Q: The target is a LuxR family transcriptional regulator from Pedobacter, possibly just one domain of it: MHCIFFMVTLKMYENRSSILTEKQYRVLQLVSEGLTNAEIGEKISISKRTVEGIRAELMVITKTKNTAALISHCFRCGILV

The starting antibody Fv is: VH: EVQLQESGAELMKPGASVKISCKATGYTITDNAIEWIKQRPGHSLEWIGEILIGSGFTYYNEKVKGKVTFTADASSNTAYMQLSSLTSEDSAVYYCARWDMLGSYWGQGTTLTVSS VL: DIELTQSPATLSVTPGDSVSLSCRASQSVSILLHWYQQKSHESPRLLIKYTSTSLSGIPSRFSGSGSGTDFTLSINSVETEDFGVYFCQQSKEDPATFGGGTKLDIK

In silico complex, binder last:
């Protein structure tokens, strides 16, 4: 399984529009800090439903099945530090 | 199991205000958002916004700014939506709902009729 | 706001027919598209979340597909209990928005 960092970096070199959005990265960080969807929504001023959507997108991008796998993958690939 | 019970139908005059309630049972109060949705015949379903019952945090659709106010009573697990300065365009069925990763749960709807 | 356009507006079918309902978004919603059924005098019921994930208890004849801007709800072998209005809804961006609905009439 290729790390999201590696795939994003290759896409960024060839096509800069393929990197994670700032909002996607922000949500990813807050999830890794243990915040709930409601807490994240309150903190960044979006609905809880929109937070859930961003997490679902991240799982599609990383080809992971759940939050634990998402966070583990992102630490292994250096997206989170 | 989650159940949402809304207050009964309302018949109101233009210019009045109304407060619709949504009582939630079957879950704990923390980390729960109550969504509000308007359904007017001949129009799309319209998301009004959400309130987090525990914290009281609210998020409104920009289209309803100044028309709608959400409040909540955490001790009774009840969310409220107040509509002000009623017009005939406010006549609709109003649903409260809980949308989460496991499914969606909807109240039975509250019919609001605004007529002179 | 992301606009969702559903077609057709009305679809009349005989039980046993298979049908497809279309939902088109004004911009990409990724996989964040959901399908609801609303029968007369009832609250909406979630059928499919995230494009293709069926909720527990939803008959297997319902399936969803698509991505980005074009989405389809498919009903294999329509039953008389399936009549009602079907809505799509996006959760990509605030505000959440719904399509105008497709009415499924059983003939």
């Amino acid at each position: 399984m290729h790390c999201i960092f590696f795939m994003v970096t290759l896409k960024m070199y060839e096509n800069r529009s393929s990197i994670l959005t700032e909002k996607q990265y922000r949500v990813l960080q807050l999830v890794s800090e243990g915040l709930t969807n409601a807490e994240i929504g309150e903190k960044i001023s979006i609905s809880k439903r929109t937070v859930e959507g961003i997490r679902a997108e991240l799982m599609v991008i990383t080809k992971t099945k759940n939050t634990a796998a998402l966070i583990s993958h992102c630490f292994r690939c250096g997206i989170l530090v | 199991e989650v159940q949402l019970q809304e207050s009964g139908a309302e018949l109101m005059k233009p210019g009045a205000s109304v407060k619709i309630s949504c009582k939630a049972t079957g879950y704990t109060i923390t980390d729960n958002a109550i969504e509000w949705i308007k359904q007017r015949p001949g129009h799309s379903l319209e998301w009004i916004g959400e309130i987090l019952i525990g914290s009281g945090f609210t998020y409104y659709n920009e289209k309803v700014k100044g028309k709608v106010t959400f409040t909540a009573d955490a001790s009774s697990n009840t969310a409220y939506m107040q509509l002000s300065s009623l017009t005939s365009e406010d006549s609709a069925v109003y649903y409260c709902a809980r949308w989460d990763m496991l499914g969606s749960y909807w109240g039975q709807g509250t019919t609001l009729t605004v007529s002179s | 706001d992301i606009e969702l356009t559903q077609s057709p507006a009305t679809l009349s079918v005989t039980p046993g027919d298979s049908v497809s309902l279309s939902c088109r978004a004004s911009q990409s919603v990724s996989i964040l598209l959901h399908w609801y059924q609303q029968k007369s005098h009832e609250s909406p019921r979630l059928l499919i979340k995230y494009t293709s994930t069926s909720l527990s208890g939803i008959p297997s004849r319902f399936s969803g597909s698509g991505s980005g801007t074009d989405f389809t709800l498919s009903i294999n072998s329509v039953e008389t209990e399936d009549f009602g209005v079907y809505f799509c809804q996006q959760s990509k961006e605030d505000p959440a928005t719904f399509g105008g609905g497709t009415k499924l009439d059983i003939k």

Where do they meet?

A: On a largely helical stretch of the target, from Ala38 to Val60. The binder's heavy chain covers Ala38, Glu42 and the loop from Ser45 to Ser47, its light chain reaches Gly53, Ala56, Glu57 and Val60, and both touch Arg49. Binder residues carry H: or L: and are numbered sequentially along each chain; unprefixed residues are the target's. Every structure and binding outcome here is computed, not measured.

Q: Would H:leucine 52 to tyrosine, together with L:aspartate 94 to arginine, make binding worse or better?

A: Far worse, by prediction. Originally H:Leu52 rests against Ala38, and L:Asp94 hydrogen-bonds to Ser47 and Thr50. The mutant has no reliable pose. Crowding near Ala38 or the loss of those bonds could be responsible, but the replacements cannot be judged separately.

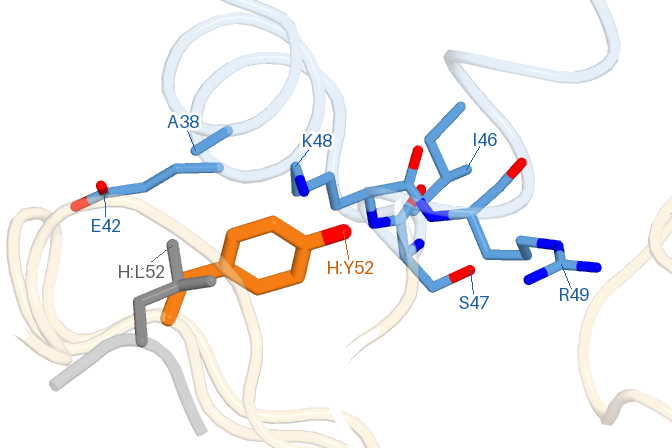
H:Leu52 to tyrosine, overlaid on the earlier pose near Ala38, Glu42 and Ile46 to Arg49, with the old side chain gray, the new orange and the target blue. In every panel, a dashed line is a polar contact in that particular model; the text counts only contacts that most of the models share.

Q: Is L:serine 30 to asparagine with L:serine 91 to threonine a gain, a loss or neutral?

A: A predicted loss. L:Ser30 lies against Glu57 and L:Ser91 against Arg49. Both replacements add bulk, which may fit poorly, but the mutant's placement is too uncertain to blame either.

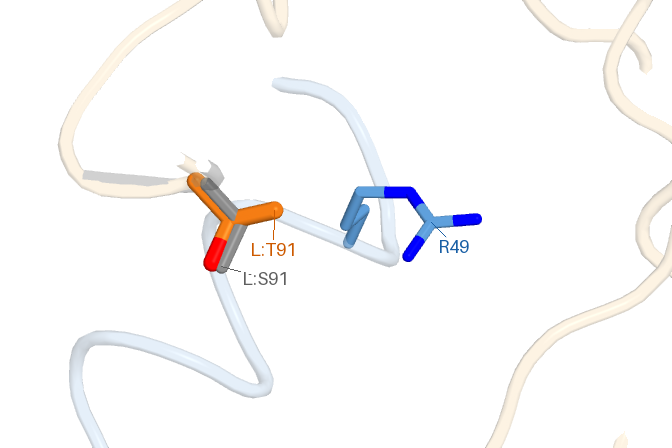
L:Ser91 to threonine, beside target Arg49.

Q: Does H:aspartate 31 to tryptophan give a better binder than the best design so far?

A: No, a much poorer one is predicted. H:Asp31, in the first heavy-chain loop, touches Ala38. With tryptophan no dependable pose emerges, perhaps because the large ring cannot fit against this helix.

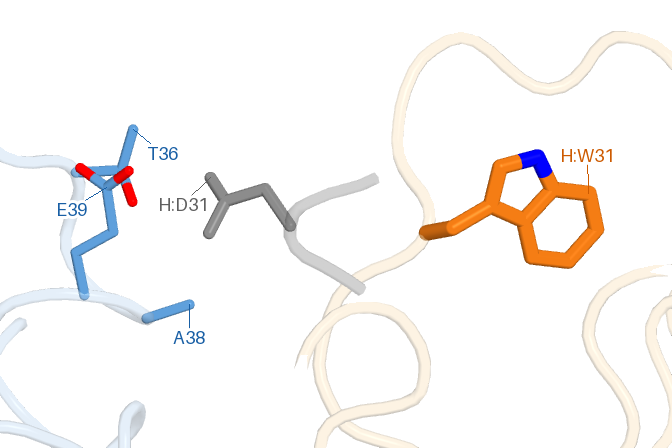
H:Asp31 to tryptophan, overlaid on the earlier pose near target Thr36, Ala38 and Glu39.

Q: Which way does binding move with H:phenylalanine 57 to leucine?

A: Downward, in the prediction. H:Phe57, in the second heavy-chain loop, lies against Glu42. Leucine stays hydrophobic but lacks the broad, flat face, which may matter here, though the mutant's position is unresolved.

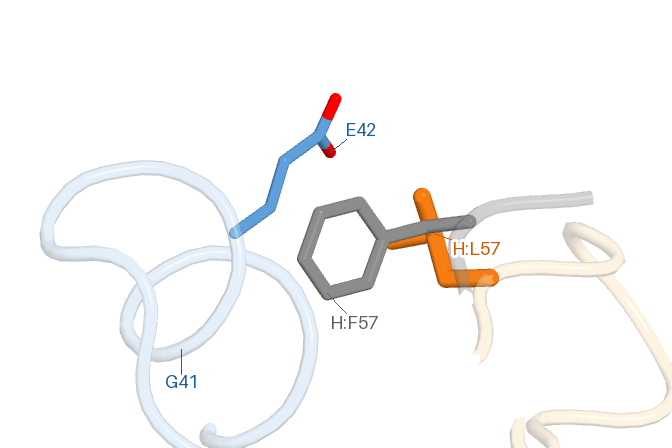
H:Phe57 to leucine, beside target Gly41 and Glu42.

Q: Would H:aspartate 31 to histidine help or hurt?

A: It is expected to hurt, though less than tryptophan. Again no trustworthy pose shows what becomes of the Ala38 contact. Both results suggest that rings suit this position poorly.

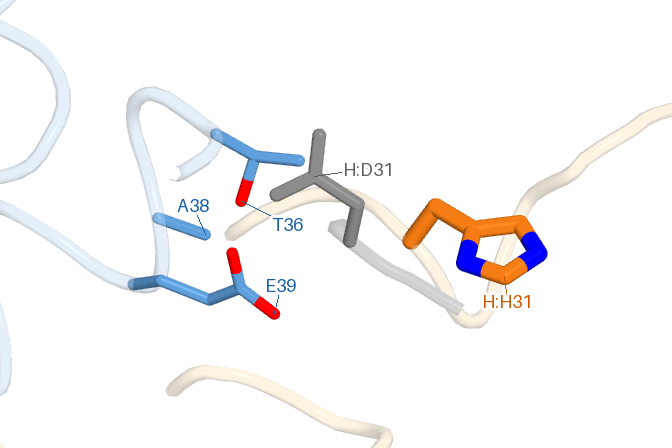
H:Asp31 to histidine, near target Thr36, Ala38 and Glu39.

Q: How would you label H:tryptophan 99 to tyrosine?

A: Neutral, as modelled. In the third heavy-chain loop, tyrosine lies against Arg49 as tryptophan does, although H:Met101 loses touch with Glu52. Either aromatic face seems to serve beside the arginine. The starting design remains the best so far.

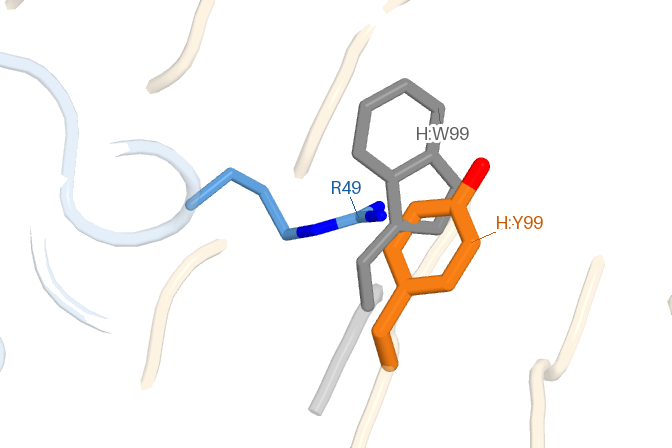
H:Trp99 to tyrosine, beside target Arg49.

Q: Is the mutant with H:leucine 52 to phenylalanine and L:lysine 92 to methionine a better binder?

A: No, it is predicted to be far poorer. H:Leu52 touches Ala38, while L:Lys92 forms a salt bridge with Glu57 that uncharged methionine cannot make. The mutant cannot be placed with confidence, and either the missing charge or the added ring could be the cause.

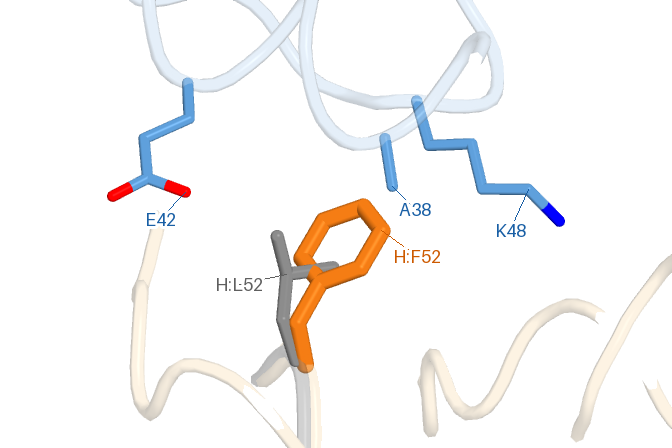
H:Leu52 to phenylalanine, overlaid on the earlier pose near target Ala38, Glu42 and Lys48.

Q: In which direction does L:serine 91 to arginine take binding?

A: Sharply downward, by prediction. The small serine sits against Arg49, and the replacement leaves no credible pose. A long, positive side chain would plausibly both crowd and repel the target's arginine.

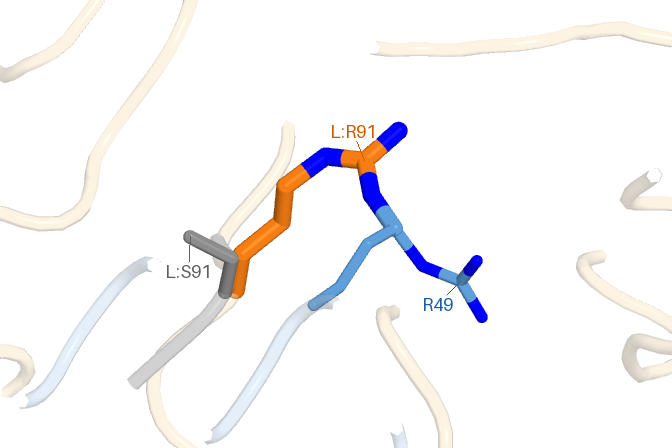
L:Ser91 to arginine, beside target Arg49.

Q: Would H:phenylalanine 57 to tryptophan make things worse or better?

A: Better, the prediction says. Where phenylalanine touches Glu42, tryptophan spreads across Gly41, Glu42 and Ser45. H:Ser55 gains a hydrogen bond to Glu42, and the backbone of H:Trp99 bonds to Lys48, while H:Met101 leaves Glu52. Glycine exposes the helix surface, so a wider ring probably covers it better, which also fits the leucine result. This becomes the best design so far.

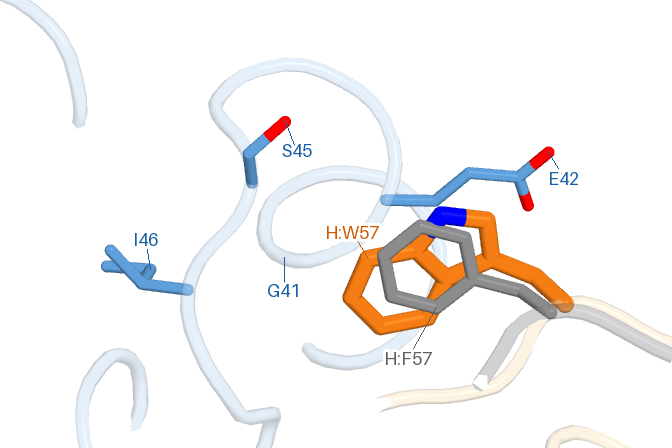
H:Phe57 to tryptophan, with target Gly41, Glu42, Ser45 and Ile46.

Q: On that new background, is H:glutamate 35 to glutamine a gain, a loss or neutral?

A: Neutral in the computation. Both side chains only graze Arg49, and H:Trp57 slips off Gly41 in the mutant. The charge appears to contribute little at this stage, and the glutamate stays.

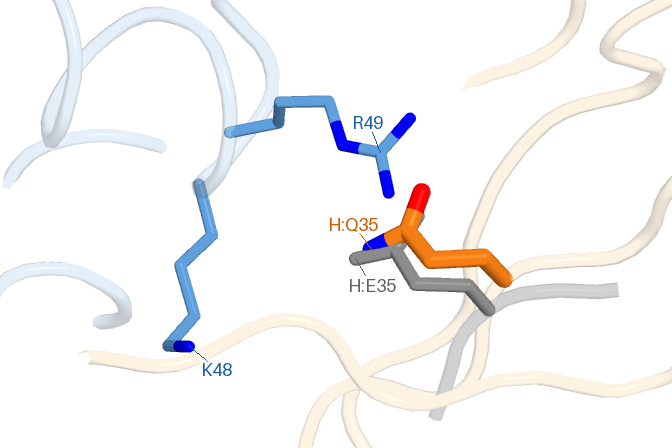
H:Glu35 to glutamine, near target Lys48 and Arg49.

Q: Does H:alanine 33 to tyrosine beat the best design so far?

A: No, they are predicted to be on par. Tyrosine touches Lys48 as alanine does, but the H:Ser55 bond to Glu42 and the H:Trp57 contact with Ser45 disappear. The ring seems to fit without a net benefit, and it is not kept.

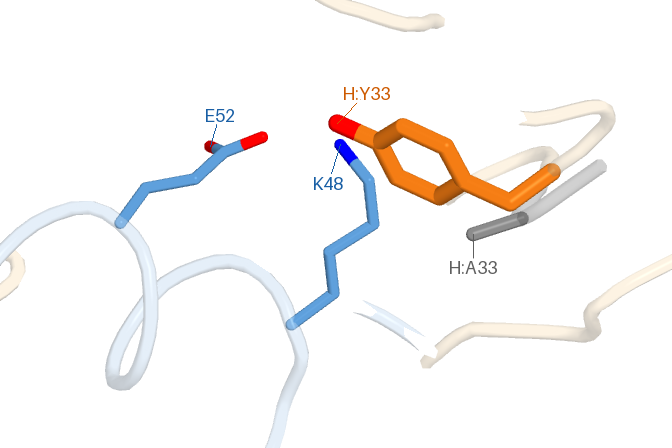
H:Ala33 to tyrosine, with target Lys48 and Glu52.

Q: Which way does binding go with L:aspartate 94 to asparagine?

A: Downward, as modelled. Asparagine still hydrogen-bonds to Ser47 and Thr50, but loses aspartate's bond to the Ser47 backbone and its close fit against that residue. L:Ser91 also comes away from Arg49. A carboxylate, accepting hydrogen bonds through both oxygens, probably suits this meeting of loop and helix better than an amide.

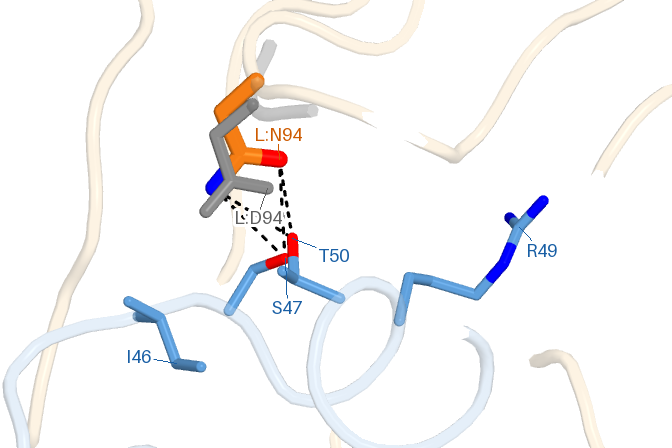
L:Asp94 to asparagine, with target Ile46, Ser47, Arg49 and Thr50.

Q: Would H:serine 55 to tyrosine improve binding or weaken it?

A: It is predicted to weaken it greatly. Serine hydrogen-bonds to Glu42, whereas the tyrosine mutant finds no convincing pose. Tyrosine has a hydroxyl too, but presumably holds it too far out on too bulky a ring.

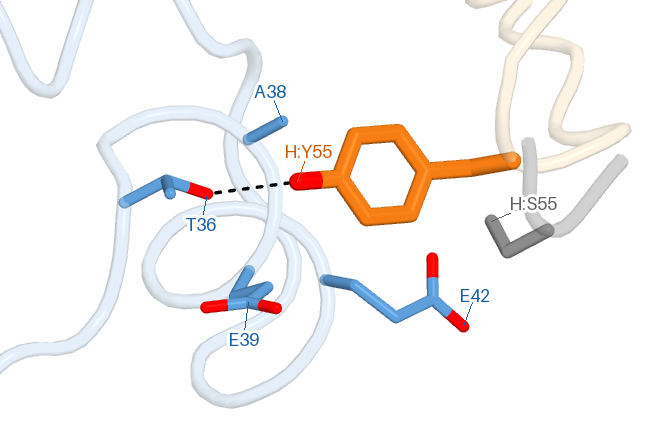
H:Ser55 to tyrosine, near target Thr36, Ala38, Glu39 and Glu42.

Q: What label fits H:leucine 102 to glycine?

A: A predicted gain. Neither residue makes lasting contact with the target, so the contacts do not explain it. Glycine might let the third heavy-chain loop settle differently, but that is conjecture. It joins H:Trp57 in the best design so far.

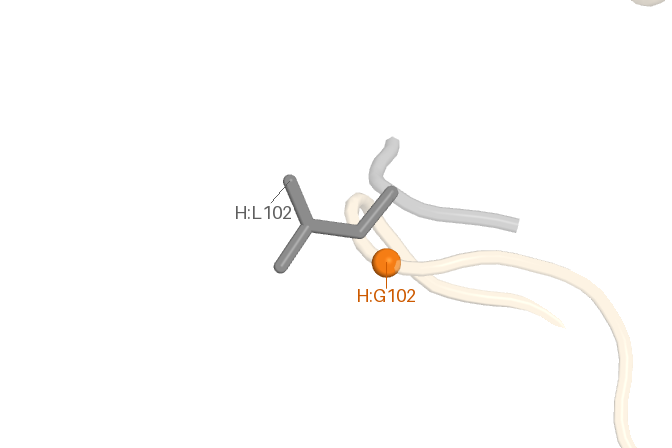
H:Leu102 to glycine, with no target residue near enough to draw.

Q: Is the L:serine 54 to arginine mutant a better binder than that?

A: No, the two are expected to be about equal. This position in the second light-chain loop has no steady contact with the target either way, so the new charge apparently finds no partner. Serine stays.

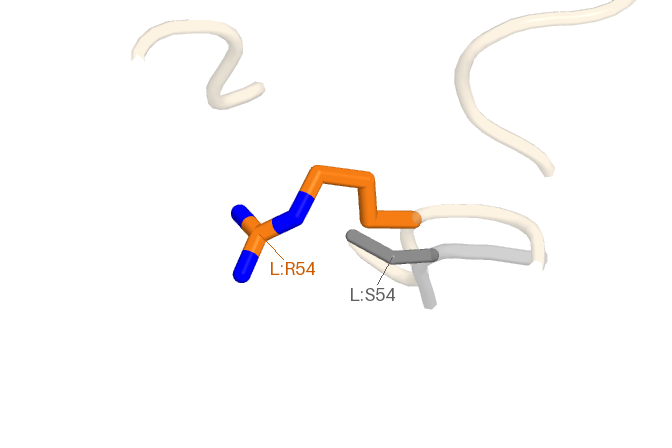
L:Ser54 to arginine, with no target residue within drawing range.

Q: What direction does binding take with L:serine 30 to arginine?

A: Downward, by prediction. Arginine keeps serine's contact with Glu57 and adds a salt bridge, and L:Ile31 now touches Glu57 too. However, L:Lys92 loses its own bridge to that glutamate. The positive side chains seem to compete, so the new bridge displaces an existing one.

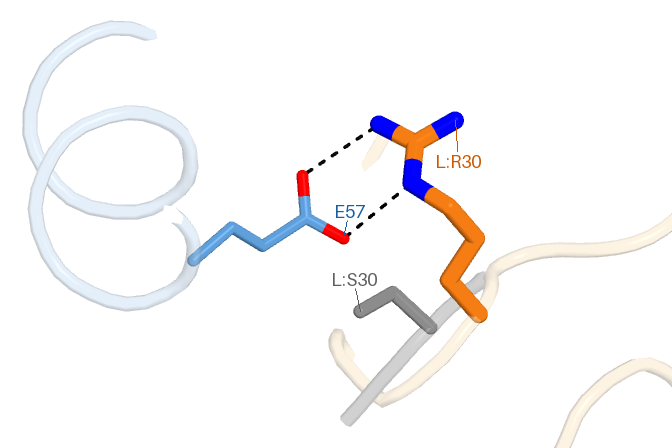
L:Ser30 to arginine, beside target Glu57.

Q: Would L:serine 30 to leucine with L:glutamate 93 to tyrosine be worse or better?

A: Far worse, as computed. Leucine still touches Glu57, and tyrosine, like the glutamate, merely brushes Thr50. L:Asp94 loses its close fit against Ser47. These modest shifts hardly explain so large a drop, and neither replacement can be singled out.

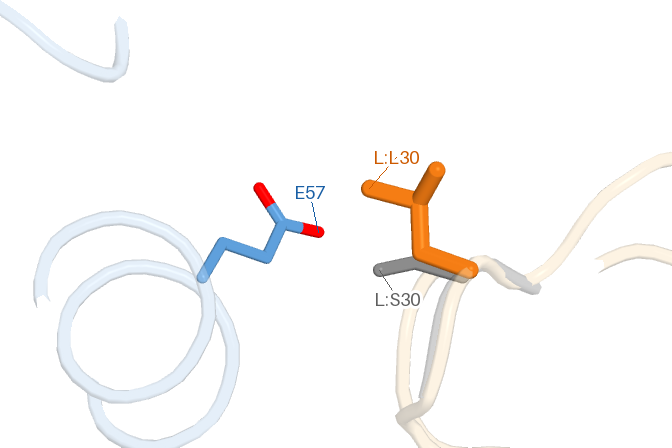
L:Ser30 to leucine, beside target Glu57.

Q: Is H:aspartate 31 to asparagine with H:alanine 33 to valine a gain, a loss or neutral?

A: A predicted gain. In the best design so far, H:Asp31 and H:Ala33 both touch Lys48. Asparagine instead hydrogen-bonds to Glu39, while valine touches Ala38 as well as Lys48. H:Leu52 also gains contact with Glu42, and H:Tyr59 with Ser47. A neutral amide can donate a bond to a glutamate that aspartate would repel, and valine may fill a small gap, but their shares cannot be separated. Both are kept.

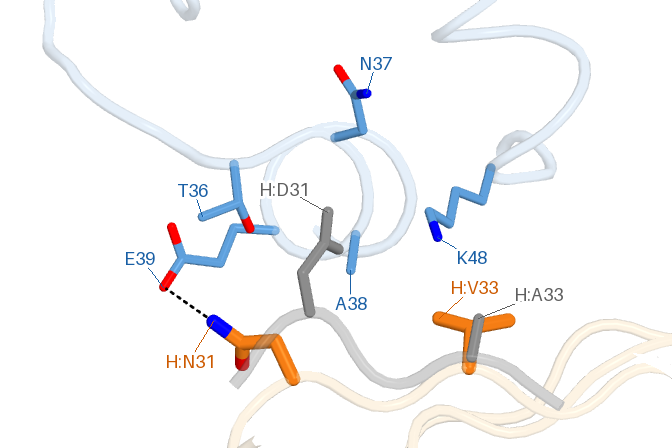
H:Asp31 to asparagine and H:Ala33 to valine, with target Thr36, Asn37, Ala38, Glu39 and Lys48.

Q: Which design is best overall?

A: That last mutant, which carries H:Asn31, H:Val33, H:Trp57 and H:Gly102 with an unchanged light chain. It has a confidently modelled interface and is predicted to bind far better than the start.

Its sequence is: VH: EVQLQESGAELMKPGASVKISCKATGYTITNNVIEWIKQRPGHSLEWIGEILIGSGWTYYNEKVKGKVTFTADASSNTAYMQLSSLTSEDSAVYYCARWDMGGSYWGQGTTLTVSS VL: DIELTQSPATLSVTPGDSVSLSCRASQSVSILLHWYQQKSHESPRLLIKYTSTSLSGIPSRFSGSGSGTDFTLSINSVETEDFGVYFCQQSKEDPATFGGGTKLDIK

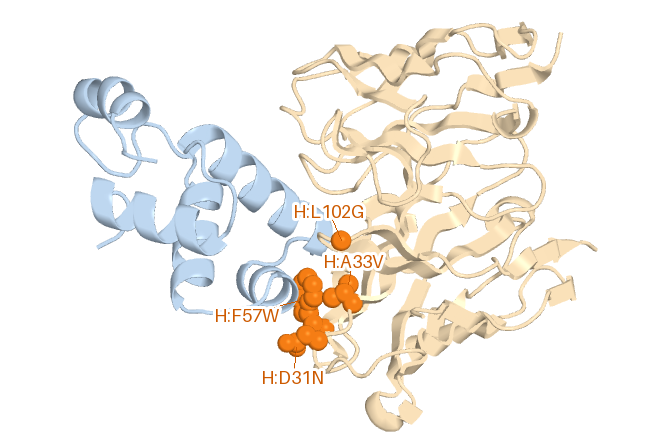
The final complex, with the target pale blue, the binder pale orange and side chains that differ from the start as orange spheres.

Q: So what does this target want from a binder?

A: On the helix bearing Ala38 to Glu42, the predictions favor a broad aromatic face at H:57, a small hydrogen-bond donor at H:55 and aliphatic packing from H:Leu52. Asparagine at H:31 and valine at H:33 are favored as a pair. Away from the contacts, glycine is preferred to leucine at H:102.

In the centre, they favor aspartate at L:94 for Ser47 and Thr50, with H:Trp47, H:Glu50 and H:Tyr59 also meeting that loop. Arg49 lies against an aromatic ring at H:99 and the small L:Ser91, and hydrogen-bonds to L:Tyr36 and L:Gln89. In the final model it also forms a salt bridge with H:Glu35, although that charge seemed dispensable earlier. Further along, Glu57 appears best served by a single positive partner, L:Lys92, with serine at L:30.

The predictions argue against rings at H:31, tyrosine at H:55, leucine at H:57, arginine at L:30 or L:91, and even the mild change to asparagine at L:94. Rings at H:52 are suspect too, but appear only alongside other replacements.